# A minibinder against an ASCH domain-containing protein

A tyrosine sits on a loop of the target, beside a phenylalanine and close to a strand-borne tryptophan. This aromatic patch belongs to an ASCH domain-containing protein from Bacilli, and the sequence shown may be just one domain of it.

Target: MMSNQFLSELIEIPENYRKVSKTNEKRNNQTVEIRRYQVAGEYTYNGPRIIEVVGSGKLISLKNLTTVPVGRLLTAEKAQILAVQLFAKAHPAYAKGLSFIRIEQQERSFWDVEGKLQTFPVQWVKFAHQNGSYNWVTLGATGVLIELEIDSRWDYFRGRRKTEMWDNDDWVLAREGKGPQLASPNALA

Starting binder, 63 residues: EKEIIDNIKVEIIDHPKDGKVTLQGYDKDGKPLIPPVFERSLPEFKKLTPEEKKEIVYKAMKI

Modelled complex:
């Protein structure tokens, strides 16, 4: 079963990156494999990184925080078109159940190798799926893919995300008892 | 988008196998605005005014 042979078709993977961590965890009551990529050595939380979450041989979520994308953000129209194309490429059958909800300009950040906080603008392109979930693609300047996530569930009674956040290092640290719980609307770790 | 909020069509969907009732909102072109969630009992949904149903849809659109 081919799980993510097309990762390099979605993002640019730096040549000096390698898979430095692979663990199995639960997400929405399903076993997933969490793969973390960095330059060789011990994994550095919140540093430059690629994280992919794979379930049943398919990409569930992706975080691509390696460099600050250069250039301008796409127009909202072009960002929406590209997001649809990326879902169709990653999940052709699943993508048929998606409907665009909205796009927001947000920021993402990571600590670079020199210990400096890098912060950059992104476009968060959000979709509803007929299976009851929220889904999104996050694009940096010129349409660089920063995040892709499917099947994120919301807890409507608690007003916060229900689905585990394995691609969020602060969430993982909280889960391991090494950092504070994230505030609402993030999921409890 | 604010213009689609003024033209929301609301549907209540009963899932008796799961004991769930979901609320769906559509824009003027029939496009879904939210995932089909909002697990409440059918009588609780039927007591809501049209404006209360729209507010639920608006809140879900912001998630």
């Amino acid at each position: 079963m081919m799980s993510n042979q097309f990762l390099s078709e979605l993002i640019e993977i730096p040549e000096n990156y390698r898979k430095v961590s692979k663990t199995n965890e639960k997400r929405n009551n399903q076993t997933v494999e969490i793969r973390r990529y960095q330059v060789a050595g011990e994994y550095t939380y919140n540093g430059p990184r690629i994280i992919e979450v794979v379930g049943s041989g398919k990409l569930i979520s992706l975080k691509n925080l390696t460099t600050v994308p250069v250039g301008r953000l796409l127009t909202a129209e072009k960002a929406q078109i590209l997001a649809v194309q990326l879902f169709a490429k990653a999940h052709p059958a699943y993508a048929k159940g998606l409907s665009f909800i909205r796009i927001e300009q947000q920021e993402r950040s990571f600590w670079d190798v020199e210990g400096k906080l890098q912060t950059f603008p992104v476009q968060w392109v959000k979709f509803a799926h007929q299976n009851g979930s929220y889904n999104w693609v996050t694009l940096g300047a010129t349409g660089v893919l920063i995040e892709l996530e499917i099947d994120s569930r919301w807890d409507y009674f608690r007003g916060r995300r229900k689905t585990e956040m394995w691609d969020n290092d602060d969430w993982v640290l909280a889960r391991e008892g090494k950092g504070p719980q994230l505030a609402s609307p993030n999921a409890l770790a | 988008e604010k213009e689609i909020i003024d033209n929301i069509k609301v549907e209540i969907i009963d899932h008796p196998k799961d004991g769930k009732v979901t609320l769906q909102g559509y824009d003027k072109d029939g496009k879904p605005l939210i995932p089909p969630v909002f697990e409440r009992s059918l009588p609780e949904f039927k007591k809501l005014t049209p404006e209360e149903k729209k507010e639920i849809v608006y809140k879900a659109m912001k998630i």

That tyrosine is target Y156, contacted at the outset by binder V37 and I63. Each step edits the current lead, the best binder so far. All structures and changes in binding are computed, and none is confirmed by measurement.

## The binder's C-terminus and third strand

How does P35->E/I63->V alter the way the binder recognises the target?

Predicted recognition worsens sharply. In the lead, binder loop residue P35 rests against target A128, G132, S133 and Y134, while the terminal I63 meets target Y134, W154 and Y156. The variant finds no reliable binding position. A new charge or a shortened side chain could each disturb this packing, and the two effects cannot be separated.

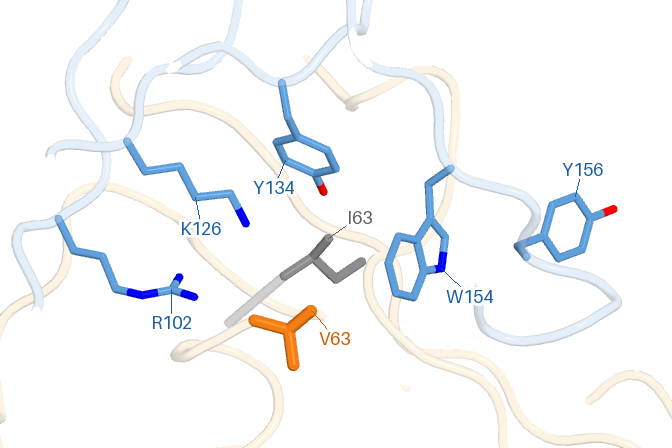
I63->V near target R102, K126, Y134, W154 and Y156, with the old side chain gray, the new one orange and target residues blue. Each close-up shows one of several predicted models, with close polar atoms joined by dashes; the text goes by what most predictions agree on, which may be fewer bonds.

Does V37->T make the binder bind better?

No, it is predicted to bind far worse. V37, in the binder's third strand, touches target Y156, and with threonine the binder cannot be placed confidently. The two side chains have similar shapes, so the likely cost is a hydroxyl replacing a methyl beside the ring.

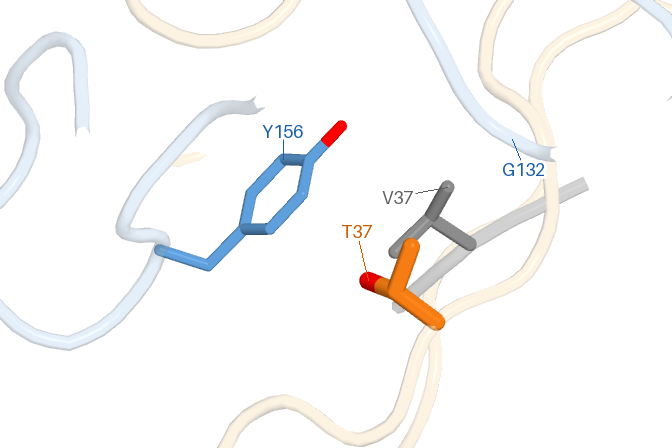
V37->T with target G132 and Y156.

Where does I63->L stand relative to the current lead?

Far behind in predicted binding. Besides touching three aromatic residues, binder I63 hydrogen-bonds through its backbone to target R102 and K126. Leucine yields no dependable complex despite having the same size, which suggests that the position of the side chain's branch matters.

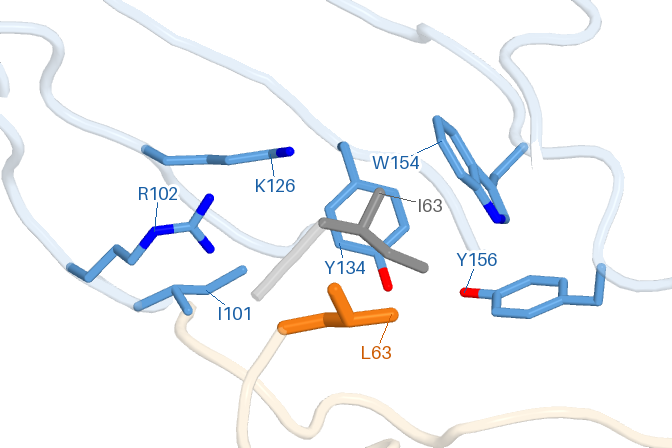
I63->L laid onto the earlier pose, with target I101, R102, K126, Y134, W154 and Y156.

What does M61->Q do to recognition?

Modelled recognition worsens. This position in the binder's third helix keeps its backbone hydrogen bond to target R102, but the binder shifts. Its P35 trades target G132 and S133 for I101, its P32 leaves S99, and its F38 and I56 reach G132 and Y156 respectively. The rearranged fit may be poorer, though no single contact explains why.

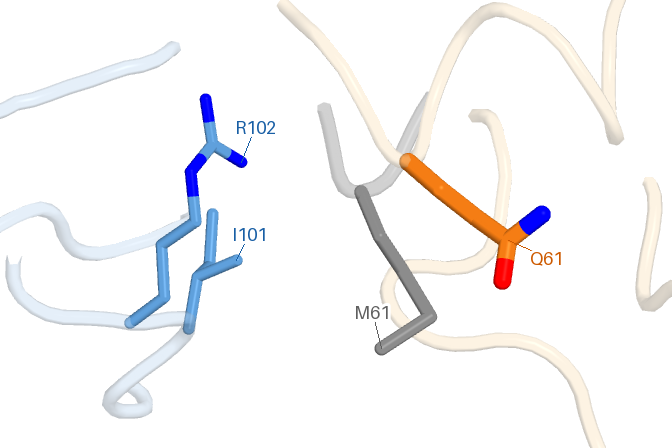
M61->Q with target I101 and R102.

Does P36->M improve binding?

Yes, predicted binding goes up, and this variant becomes the current lead. Proline in the third strand lies against target Q130 and G132, whereas methionine reaches Y156. The binder resettles: its I34 gains target A128 and Y134, its P35 moves from A128 and S133 to Q130, and its P32 leaves S99. New hydrophobic packing against the two tyrosines plausibly outweighs the losses.

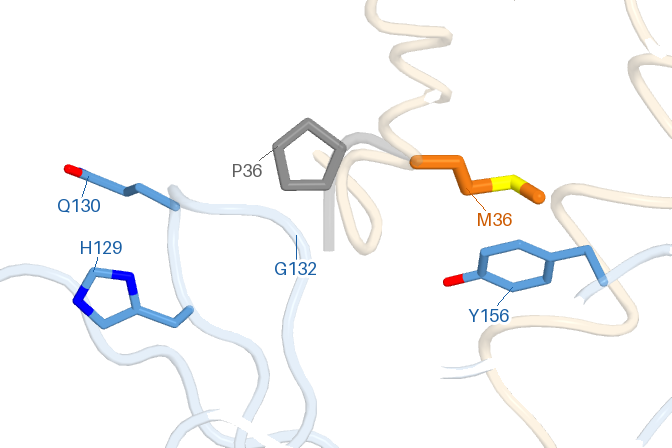
P36->M with target H129, Q130, G132 and Y156.

Where does M36->L stand against this lead?

Ahead in computed binding, so leucine is carried forward. Contact with target Y156 persists, while binder I34 gains target I101 and binder V37 gains target G132. Being less flexible than methionine, leucine may seat the strand and its neighbouring loop more snugly.

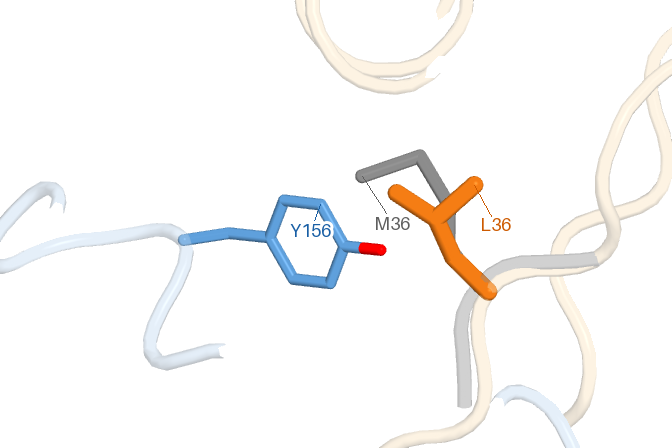
M36->L with target Y156.

## Around target F157 and R102

How does E44->Y affect recognition?

Recognition is predicted to worsen. Either side chain, projecting from the binder's second helix, touches target F157. With tyrosine, however, binder L42 loses F157, and the recently gained contacts of binder I34 and V37 disappear, although I34 and P35 now reach target G132. The bulky ring may nudge its neighbours out of place.

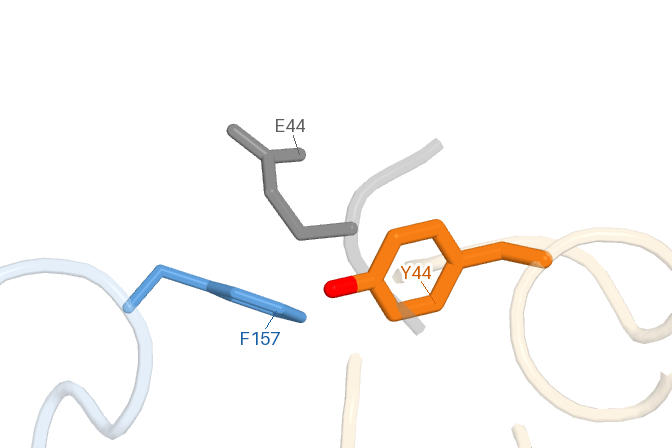
E44->Y with target F157, the old binder laid onto the new pose.

Does K62->Q strengthen binding?

No, predicted binding stays about the same, and the lead keeps its lysine. Both residues hydrogen-bond from the third helix to target R102. That bond uses the binder's backbone, which probably explains why removing the side chain's charge matters so little.

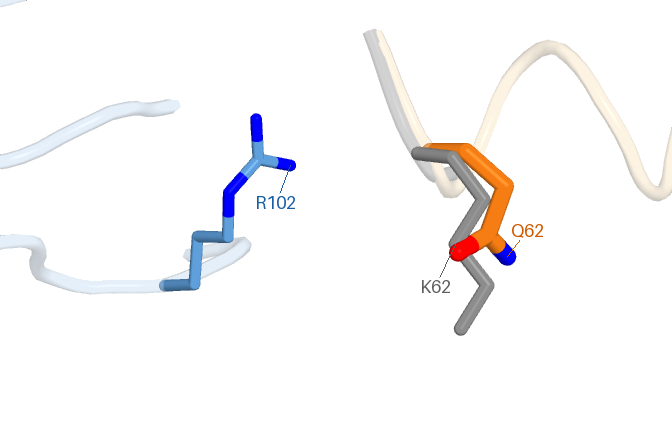
K62->Q with target R102.

How does E44->D/L48->K compare with the current lead?

It falls far behind in modelled binding. Helix position 44 and loop position 48 both still touch target F157, but binder I34 loses target I101 and binder V37 loses target G132. A shorter acid or a charged replacement for leucine could suit the phenyl ring poorly, though neither edit is tested alone.

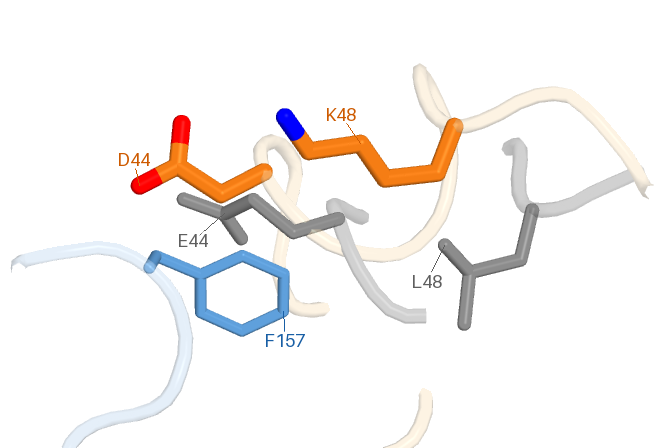
E44->D/L48->K with target F157.

How does I63->Y change recognition?

Predicted recognition becomes much worse. The binder's last residue keeps its backbone bond to target K126 and its contact with W154, but loses R102, Y134 and Y156, touching R161 instead. Binder V37 also leaves target G132. Tyrosine seems unable to occupy isoleucine's niche, which, together with the leucine result, points to a strict shape preference.

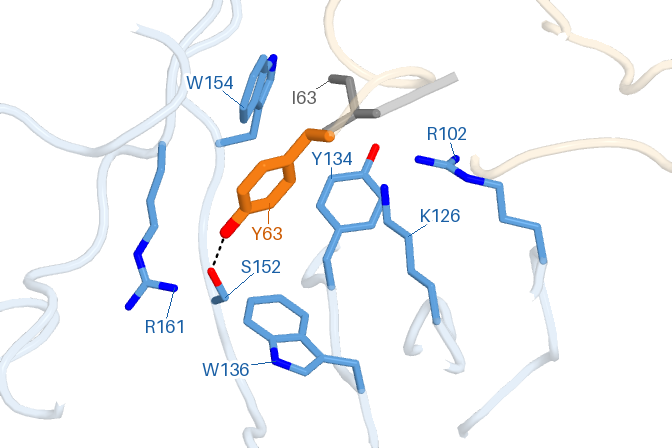
I63->Y with target R102, K126, Y134, W136, S152, W154 and R161.

## The binder's third helix, loops and first strand

Does I56->N help the binder bind?

No, expected binding drops steeply. I56, in the third helix, lies against target Y156 and F157, and the asparagine variant has no convincing docked arrangement. A polar amide is probably a poor substitute for hydrocarbon against these two rings.

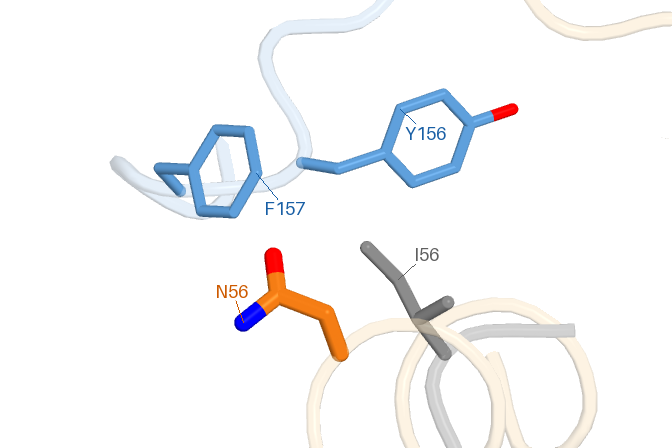
I56->N laid onto the earlier pose, with target Y156 and F157.

Where does A60->I place relative to the current lead?

Far behind in predicted binding. Binder A60, a helical turn further on, touches target Y156 and makes a backbone hydrogen bond to Y134. With isoleucine, the binder's placement becomes uncertain. Alanine may be small enough to let the helix approach closely, where a branched side chain would hold it away.

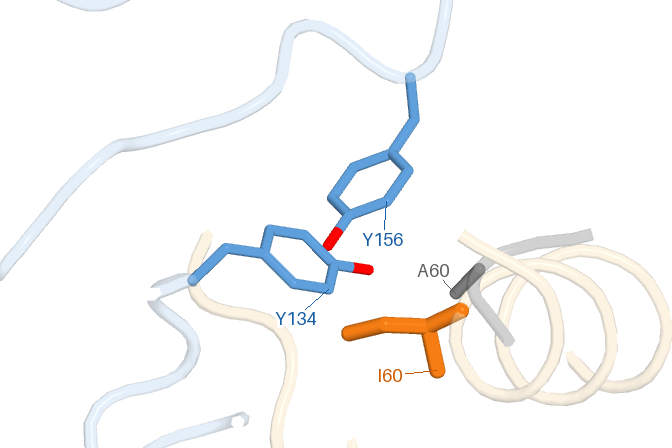
A60->I with target Y134 and Y156.

What happens to recognition with I34->A?

Computed recognition deteriorates greatly. Binder loop residue I34 spans target I101 and A128, and no trustworthy complex emerges once it is trimmed. Alanine is presumably too short to cover this nonpolar surface on the target's strands.

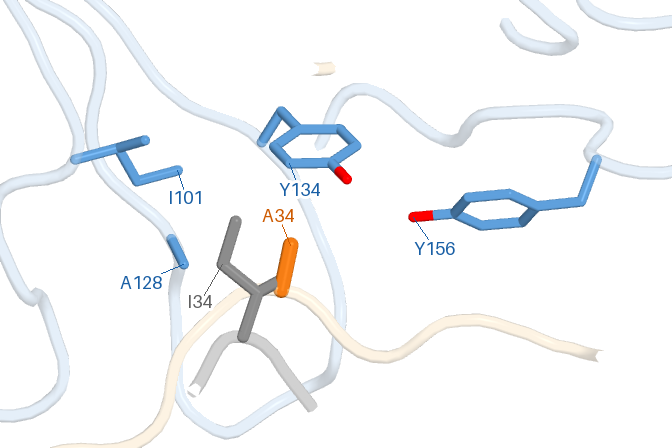
I34->A with target I101, A128, Y134 and Y156.

Does L42->D/M61->A make for better binding?

Yes, predicted binding rises, and both edits enter the current lead. Binder loop residue L42 rests on target F157, which aspartate only grazes. A61 retains the backbone bond to target R102, and binder I56 loses target Y156. These contacts do not explain the gain, and neither edit can be credited alone.

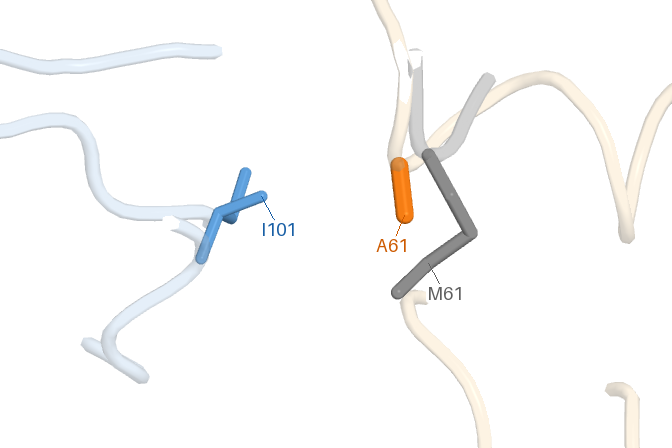
M61->A with target I101.

Where does H15->N stand against the current lead?

Behind in predicted binding, so histidine stays. Neither residue, in the binder's first strand, makes lasting contact with the target. Yet binder V37 loses target N131 and G132, and binder A61 loses its bond to target R102. The effect is probably indirect, perhaps passing through the binder's own fold.

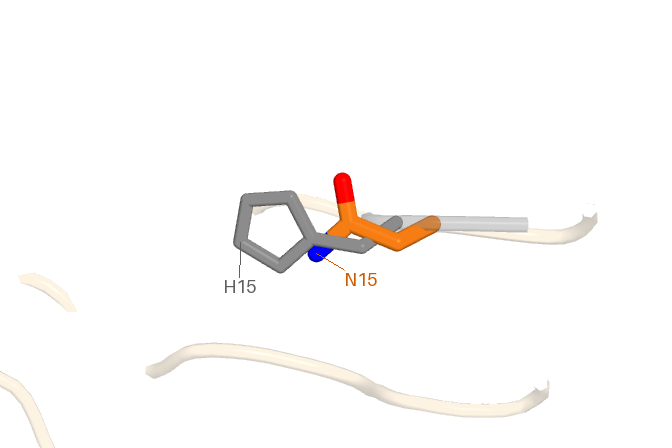
H15->N, with no target residue near enough to be drawn.

## The whole interface

The best design overall carries P36->L/L42->D/M61->A and is predicted to bind far better than the starting binder, with a confidently modelled interface.

Final binder: EKEIIDNIKVEIIDHPKDGKVTLQGYDKDGKPLIPLVFERSDPEFKKLTPEEKKEIVYKAAKI

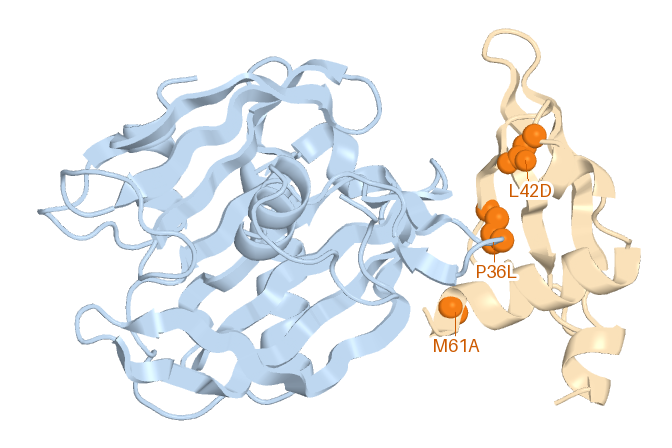
The final complex, with the target pale blue, the binder pale orange and side chains that differ from the start as orange spheres.

What does this target want from a binder?

The predictions favour closely fitted nonpolar side chains around its aromatic residues. Target Y156 is covered by binder L36, F38, A60 and I63. Leucine is preferred to methionine or proline at 36, alanine to isoleucine at 60, and isoleucine to leucine or tyrosine at 63. Binder I34 supplies hydrophobic bulk over target I101, A128 and Y134, while binder V37 meets target N131 and G132. Binder F38, E44 and L48 surround target F157.

Backbone hydrogen bonds from binder positions 60 to 63 reach target Y134, R102 and K126. Position 62 accepts lysine or glutamine, while alanine at 61 and aspartate at 42 are supported only as a pair. Binder K20 lies near the like-charged target R153, a possible repulsion that remains untested.

The predictions argue against polar replacements at binder positions 37 and 56, trimming 34, adding bulk at 44 or 60, and glutamine at 61. They also disfavour the pairs P35->E/I63->V and E44->D/L48->K, and favour keeping H15 even though it lies away from the interface.